Engineer: One arginine stands out on this target. It sits on a helix, and the starting binder reaches it with all three variable loops, bringing two acids and a phenylalanine. The target is a four helix bundle protein from a Gemmatimonadaceae bacterium, and the binder is a nanobody.

Target sequence: MQDHRQLRVWKHAHDLAIRVRRATGNFPATGYGSLQSQAVRAAESIVFNIAEGCGAESPREFARYLDISIKSSFELEAECELAKDYGVLADDAWEDLDASIISTRRMLFALRKKVLLSPHARRVARREAAPS

Starting nanobody: QVKLQQSGGGLVQPGGSLRLSCAASESISSDYIRGWYRQAPGNQRELVATIESDGTIDYADSVKGRFTISRDNAKNTVYLQMNNLEPGDTAVYYCNLMEFIRRGRVDDYWGQGTQVTVSS

Predicted complex (target, then binder):
Amino acid sequence: MQDHRQLRVWKHAHDLAIRVRRATGNFPATGYGSLQSQAVRAAESIVFNIAEGCGAESPREFARYLDISIKSSFELEAECELAKDYGVLADDAWEDLDASIISTRRMLFALRKKVLLSPHARRVARREAAPS
Amino acid sequence: QVKLQQSGGGLVQPGGSLRLSCAASESISSDYIRGWYRQAPGNQRELVATIESDGTIDYADSVKGRFTISRDNAKNTVYLQMNNLEPGDTAVYYCNLMEFIRRGRVDDYWGQGTQVTVSS
């Protein structure tokens, strides 16, 4: 098993989730609770599924968790765009989150491919002992 | 749509060398990962080497020190220099382009495959 804390994408997704909770915490007190909750859950889903995937015993199972993270990144993108269009997320805050979503998605796709096609895919725990 | 045309390969004795080439049919984005993969009969396709647009290179442990990935951006071409070949290197070699496009989405292209056979 791999320690998710050593994955760059986990660090980026973790930071993104914190920033989403902060940005949505500025929404008006009423009327936007459902959107706030959905955005926070989508951002956390990215983080949690990376960590869950690191506990998987096969490369295909790892990739299935990464697929969930990728899908959650598209949901989060849509929720952030709605928040911007409703006027409850300022344009500059939206731009920051949007760039982070795109960057995280890129990293998820790259990791997914590496997991599925690495010659040592079933030896995932070994490569994680040499972080940075 | 990008097409990847592979060339090179063939039959070689153990200890020999081959160079594989993979040309893209058109200009590709500034954000990509290009790579070489191989598939022996009865096995899964597996990573051999990758090169990212920023120059970051990665090799499978089994080929480190023997294989070298390189590129020529002017020709939209990636190469795999394979030295000190062993019978275990016998496989169909595929080049790959993972092109990152808008919104962090991915286009994923594969070459047609090139047989490399290392006689025992």

Analyst: That arginine is Arg106 of the target, counting sequentially along the chain, as we do for the nanobody too. Asp31, Glu52 and Phe100 of the binder meet it. Nearby, the target offers lysines (Lys113, Lys114), an acidic patch (Glu77, Asp98) and greasy Phe74 and Phe109. All of this is computed: a model predicts the structures, and its score for the interface, not a laboratory assay, decides how each mutation is judged.

Engineer: Step one is R103S, in the third loop, CDR3. In the parent, Arg103 forms salt bridges with the target's Glu77 and Asp98, lies against Ile102, and hydrogen-bonds to Arg105 through its backbone. Is R103S likely to be harmful to binding?

Analyst: Yes, likely very harmful, so the parent stays. The model no longer settles on a way for the two proteins to dock. Serine is short and uncharged, so it probably cannot replace arginine's pairing with the two acids.

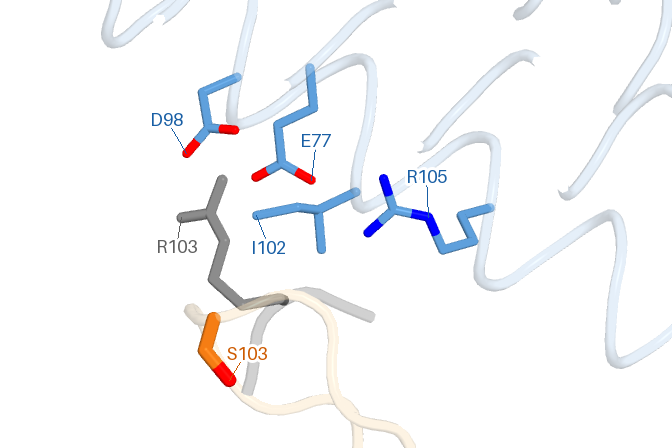
R103S in close-up, with the old side chain gray, the new one orange, and the target's Glu77, Asp98, Ile102 and Arg105 blue. The close-ups each come from a single predicted structure, whose polar contacts are dashed; the discussion ignores those that don't recur across predictions.

Engineer: Step two is F100Y, also in CDR3. Phe100 lies against the target's Arg106, and tyrosine keeps the ring but adds a hydroxyl. Is it harmful or helpful?

Analyst: Harmful, apparently, though the binder still docks in the model. The parent is kept. Tyr100 still rests on Arg106, but Glu52 loses its salt bridge there, Met98 leaves Phe109, and Trp110 leaves Lys113. The added polar group may suit this spot poorly; the contacts don't show why its neighbors let go.

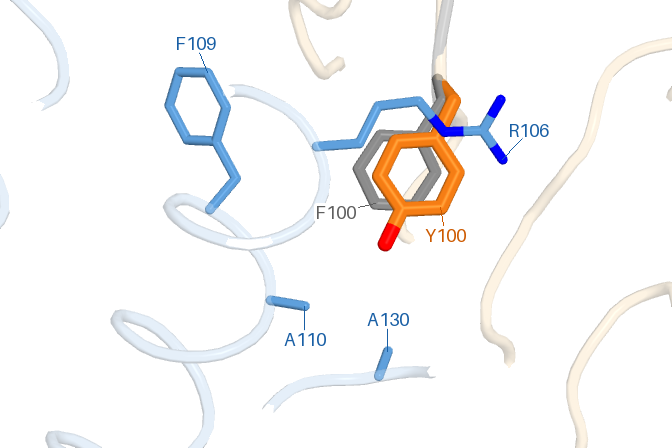
F100Y in close-up, with the target's Arg106, Phe109 and Ala110.

Engineer: Step three pairs D58K with R103F. Asp58, in CDR2, forms a salt bridge with the target's Lys114; Arg103 holds the acidic patch. Predict the consequence for target engagement.

Analyst: Probably much weaker engagement, and the parent is unchanged. No dependable docked arrangement emerges. Lys58 would put a positive charge near Lys114, while Phe103 gives up the charge that pairs with Glu77 and Asp98. Either could plausibly hurt, and this step cannot separate them.

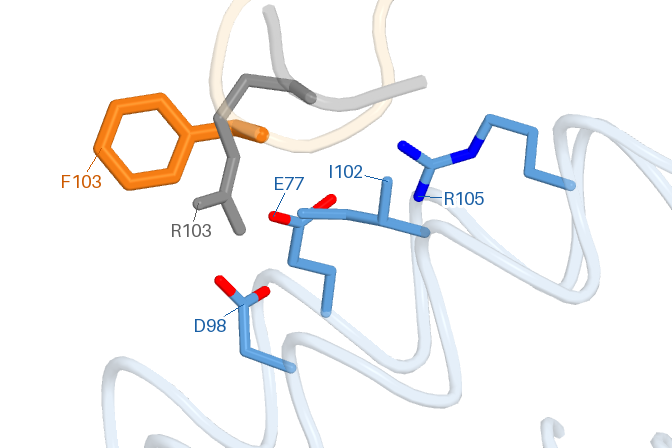
R103F in close-up, with the target's Glu77, Asp98, Ile102 and Arg105.

Engineer: Step four is G104Y with D108L, both in CDR3. Gly104 only grazes the target, around Ile102, Arg105, Arg106 and Phe109. Asp108 forms a salt bridge with Lys113. Rank the double mutant against the parent: which binds the target more strongly?

Analyst: The parent is predicted to bind far more strongly, so it remains. The variant's docking is unresolved, leaving no new contacts to read. Leu108 has no charge to offer Lys113, which may contribute, but the bulky Tyr104 arrives with it and the blame can't be divided.

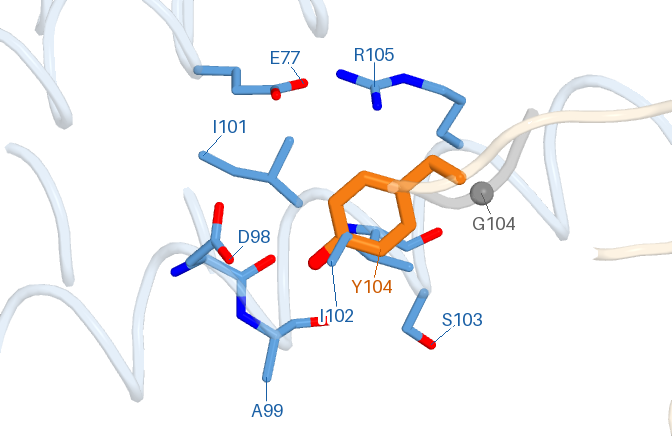
G104Y laid onto the earlier design's pose, with the target's Glu77, Asp98, Ile102 and Arg105 among the residues drawn.

Engineer: Step five changes three CDR3 residues: R103S, R105Q and V106I. Besides Arg103's contacts, Arg105 lies against the target's Phe74 and Val106 against Phe109. Is this set likely to be harmful to binding?

Analyst: Yes, likely very harmful; we keep the parent. The model again finds no reliable placement. Since R103S alone already has that effect, losing the arginine's charge is probably enough. What Gln105 and Ile106 add can't be told.

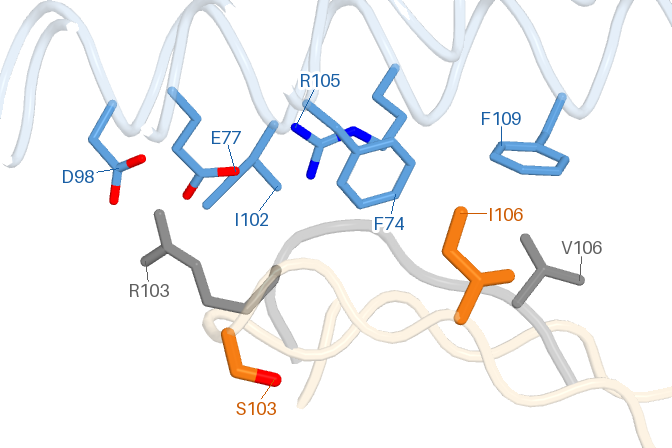
R103S and V106I in close-up, with the target's Phe74, Glu77, Asp98, Ile102, Arg105 and Phe109.

Engineer: Step six returns to Phe100, which covers Arg106, with F100L. Leucine is still greasy but has no ring. Harmful or helpful?

Analyst: Harmful, apparently, and by a wide margin. The parent carries on. The predicted complex loses its defined docking, a heavier penalty than tyrosine brings. An aromatic ring against the arginine seems to matter here, beyond greasiness alone.

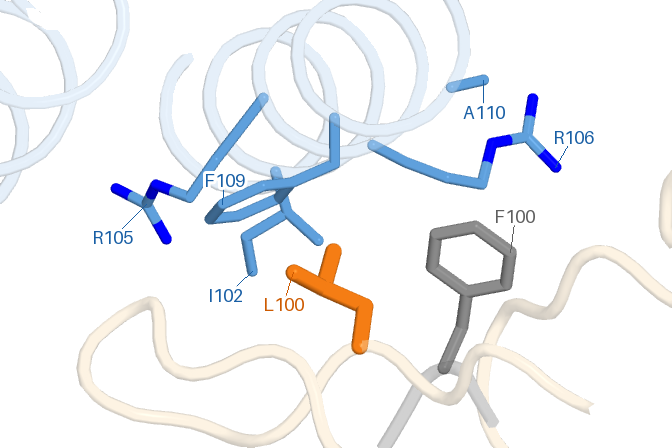
F100L in close-up, with the target's Ile102, Arg105, Arg106, Phe109 and Ala110.

Engineer: Step seven combines N96M and R103E in CDR3. Asn96 hydrogen-bonds to the target's Lys113, and Arg103 pairs with Glu77 and Asp98. Predict the consequence for engagement.

Analyst: Probably much weaker engagement, so the parent stands. The binder has no trustworthy position in the model. Glu103 would set a negative charge against an already negative patch, a likely source of repulsion. Met96 also gives up a polar side chain, and its share is unknown.

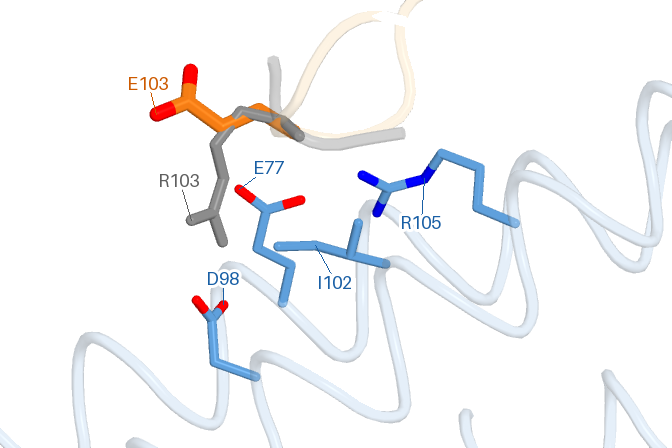
R103E laid onto the earlier design's pose, with the target's Glu77, Asp98, Ile102 and Arg105.

Engineer: Step eight is D58Q with F100Q. Asp58 pairs with Lys114 of the target, and Phe100 covers Arg106. Glutamine is polar but uncharged. Which should bind more strongly, this variant or the parent?

Analyst: The parent, by a large predicted margin, and it is retained. The variant's docking can't be pinned down. One glutamine removes a negative charge facing a lysine, and the other removes the ring over an arginine. Both losses are plausible causes, but they come together.

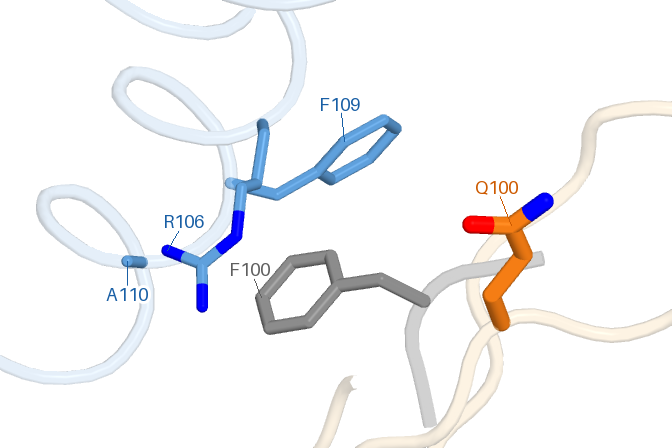
F100Q laid onto the earlier design's pose, with the target's Arg106, Phe109 and Ala110.

Engineer: Step nine is S30K in CDR1 with M98L in CDR3. Ser30 has no lasting contact with the target. Met98 nestles against Phe109, Ala110 and Lys113. Is the pair likely to be harmful to binding?

Analyst: Yes, likely harmful, though a docked pose survives. The parent is not replaced. Lys30 still finds no steady partner, while Leu98 keeps only Lys113, and Asp58 loses its salt bridge with Lys114. Leucine's different shape may fill the greasy pocket less well, but the two mutations aren't tested apart.

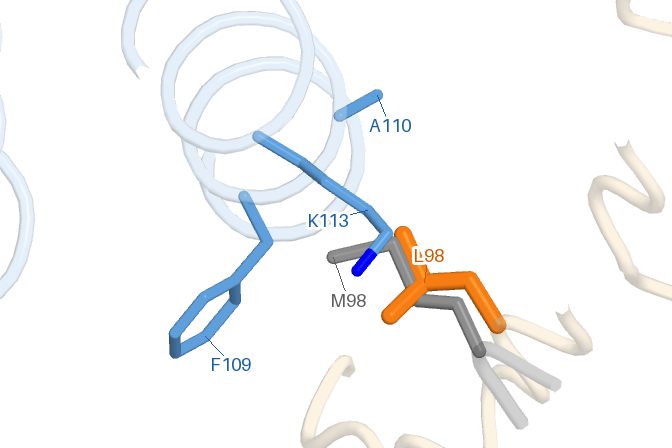
M98L in close-up, with the target's Phe109, Ala110 and Lys113.

Engineer: Step ten isolates position 108 with D108G. Asp108's contact is the salt bridge with the target's Lys113. Harmful or helpful?

Analyst: Harmful, apparently, and strongly so. The parent holds its place. Glycine leaves the model without a settled complex. With no side chain, it cannot answer the lysine's positive charge, which is the likely reason.

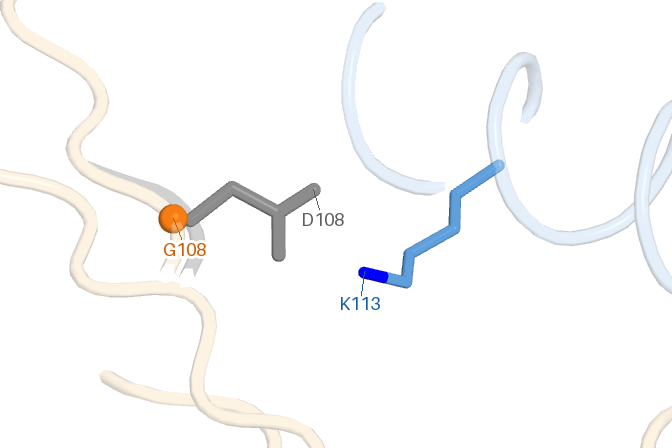
D108G laid onto the earlier design's pose, with the target's Lys113.

Engineer: Step eleven joins M98L to R103S. Met98 touches Phe109, Ala110 and Lys113; Arg103 pairs with Glu77 and Asp98. Predict the consequence for engagement.

Analyst: Probably much weaker engagement, with the parent unchanged. The docking is again undefined. R103S does this alone, so the missing positive charge is probably sufficient, and the step says little about Leu98.

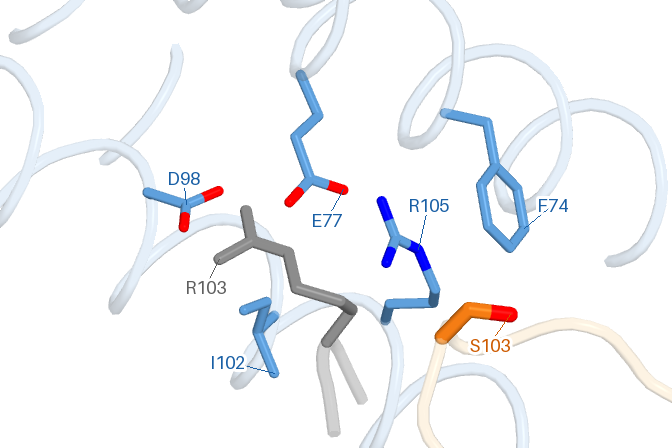
R103S in close-up, with the target's Phe74, Glu77, Asp98, Ile102 and Arg105.

Engineer: Step twelve makes three CDR3 mutations: M98A, F100L and R105V. Met98 touches Phe109, Ala110 and Lys113, Phe100 touches Arg106, and Arg105 touches Phe74. How does the triple mutant rank against the parent?

Analyst: The parent ranks far ahead in the prediction and stays in place. No stable arrangement appears for the variant. F100L by itself gives the same result, so losing the ring may be enough. Ala98 is also much smaller than methionine, but its effect, like that of Val105, stays hidden.

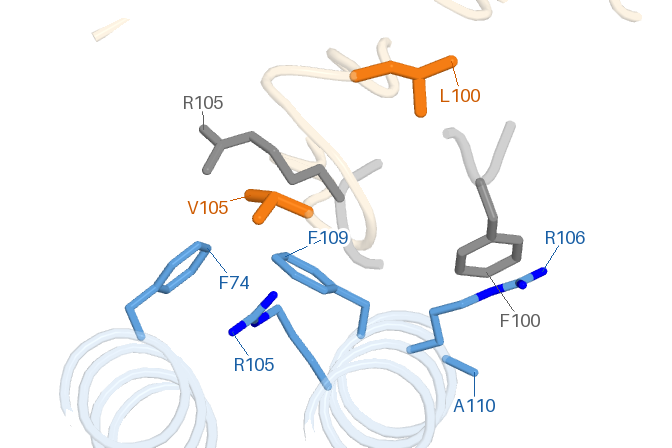
R105V and F100L in close-up, with the target's Phe74, Arg105, Arg106, Phe109 and Ala110.

Engineer: Step thirteen combines T56Y and D58E in CDR2 with D107E in CDR3. Thr56 and Asp107 have no steady contact with the target, while Asp58 pairs with Lys114. Is this set likely to be harmful to binding?

Analyst: No, likely beneficial, and this triple mutant becomes the parent. Tyr56 now lies against the target's Arg8, Glu58 keeps the salt bridge with Lys114, and Glu107 still touches nothing steadily. The binder also shifts: Glu52 gains a salt bridge with Arg8 and Ile33 reaches Arg106 and Ala110, while Arg103 gives up its salt bridge with Glu77. Tyr56's new aromatic contact may help, but the three mutations share the credit.

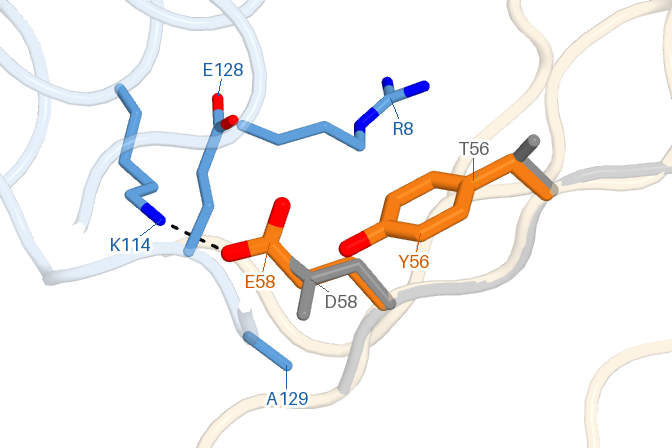
D58E and T56Y, with the old binder laid onto the new pose and the target's Arg8 and Lys114 among the residues drawn.

Engineer: Step fourteen is E52P in CDR2 with D108E in CDR3. In this parent, Glu52 has salt bridges with both Arg8 and Arg106 of the target, and Asp108 has one with Lys113. Harmful or helpful?

Analyst: Helpful, apparently, so the pair is carried forward. Pro52 only grazes Arg106, while Glu108 keeps the salt bridge with Lys113. The pose moves again: Asp31 touches Ile102 and Arg106, and Asp54 forms a salt bridge with Arg8, but Asn96 and Trp110 lose contacts with Lys113. Asp54 may partly cover for the charge lost at 52. Which mutation brings the gain is open.

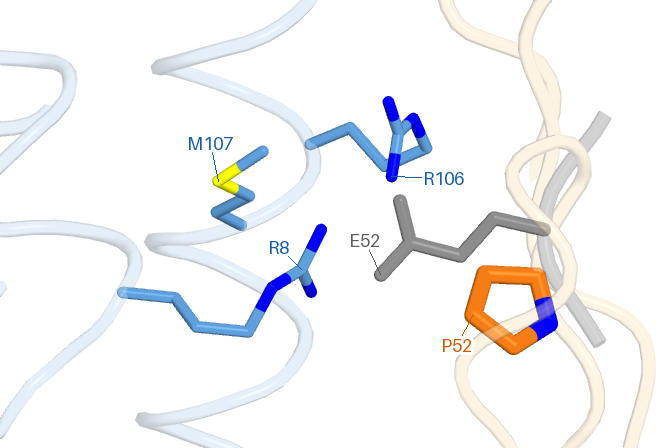
E52P in close-up, with the target's Arg8, Arg106 and Met107.

Engineer: Step fifteen is F100M. In the current parent, Phe100 touches the target's Arg105, Arg106 and Phe109. Methionine is greasy and flexible, without a ring. Predict the consequence for engagement.

Analyst: Probably much weaker engagement, and the parent remains. The model loses its grip on how the partners meet. As with leucine, a greasy side chain without an aromatic ring seems unable to stand in for phenylalanine.

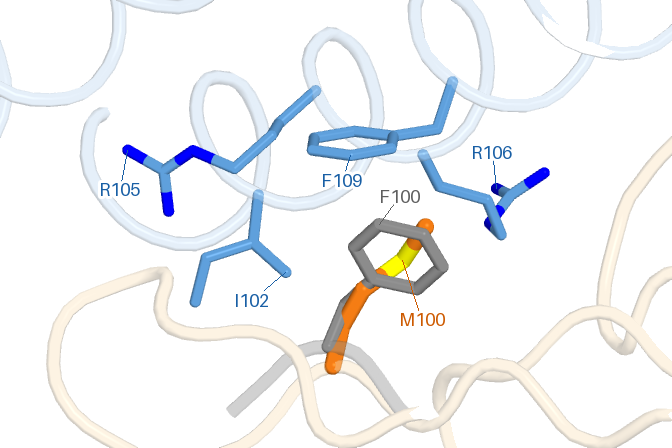
F100M laid onto the earlier design's pose, with the target's Ile102, Arg105, Arg106 and Phe109.

Engineer: Step sixteen is P52E, which puts glutamate back where proline only brushes Arg106. Everything else in the parent stays, including Glu108. Which is expected to bind more strongly?

Analyst: The variant appears stronger, and it becomes the parent. Glu52 regains salt bridges with the target's Arg8 and Arg106, and Glu46 gains one with Arg122. A negative charge between two arginines is the likely advantage. This also clarifies step fourteen: with proline gone the design still improves, so the earlier gain probably comes from D108E and not from E52P.

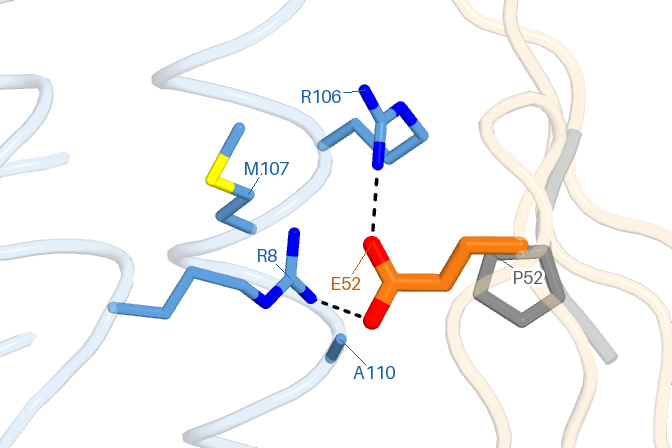
P52E in close-up, with the target's Arg8, Arg106, Met107 and Ala110.

Engineer: Which design is best overall, and how does it differ from the start?

Analyst: The product of step sixteen, predicted to be far better than the starting nanobody. It carries T56Y, D58E, D107E and D108E, with Glu52 back as it began.

Best design: QVKLQQSGGGLVQPGGSLRLSCAASESISSDYIRGWYRQAPGNQRELVATIESDGYIEYADSVKGRFTISRDNAKNTVYLQMNNLEPGDTAVYYCNLMEFIRRGRVEEYWGQGTQVTVSS

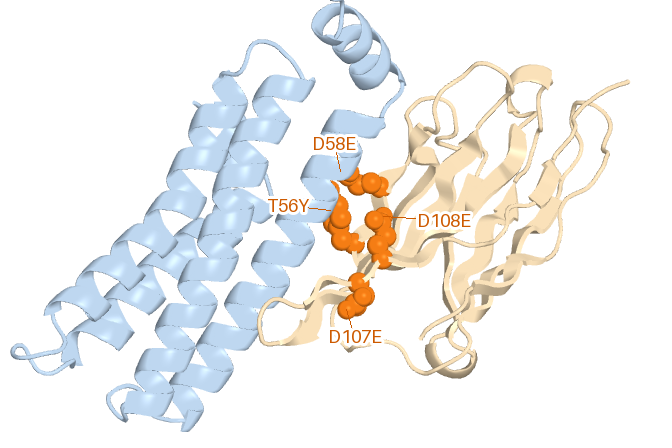
The whole final complex, with the target pale blue, the binder pale orange, and the side chains that differ from the start shown as orange spheres.

Engineer: So what does this target want from a binder?

Analyst: The predictions favor matching its charges and covering its greasy surface. Against the target's basic residues, they favor acids. Glu52 faces Arg8 and Arg106, and beats proline in the latest background. Position 108 needs an acid for Lys113: glycine fails alone, and glutamate looks better than aspartate. Glu58 faces Lys114; lysine and glutamine there appear only in failing combinations, so their own cost is uncertain. Asp31 and Asp54 also meet arginines but are never varied.

Engineer: And the acidic patch?

Analyst: It favors positive charge. Arg103 is worth keeping, since serine alone undoes the predicted complex, and phenylalanine and glutamate fare no better in combinations. In the final model it pairs with Glu81, while Arg102 pairs with Glu95 and Asp98.

Engineer: What about the greasy contacts?

Analyst: Phe100 is the clearest case. Tyrosine is worse, leucine and methionine far worse, so the spot favors an aromatic ring without a hydroxyl. Met98 sits on Phe109 and Lys113 and is best left alone, though its replacements are never tested singly. Tyr56 against Arg8 looks useful, but it arrives with two other mutations. Above all, avoid stripping charge from 103 or 108, or trading away the ring at 100.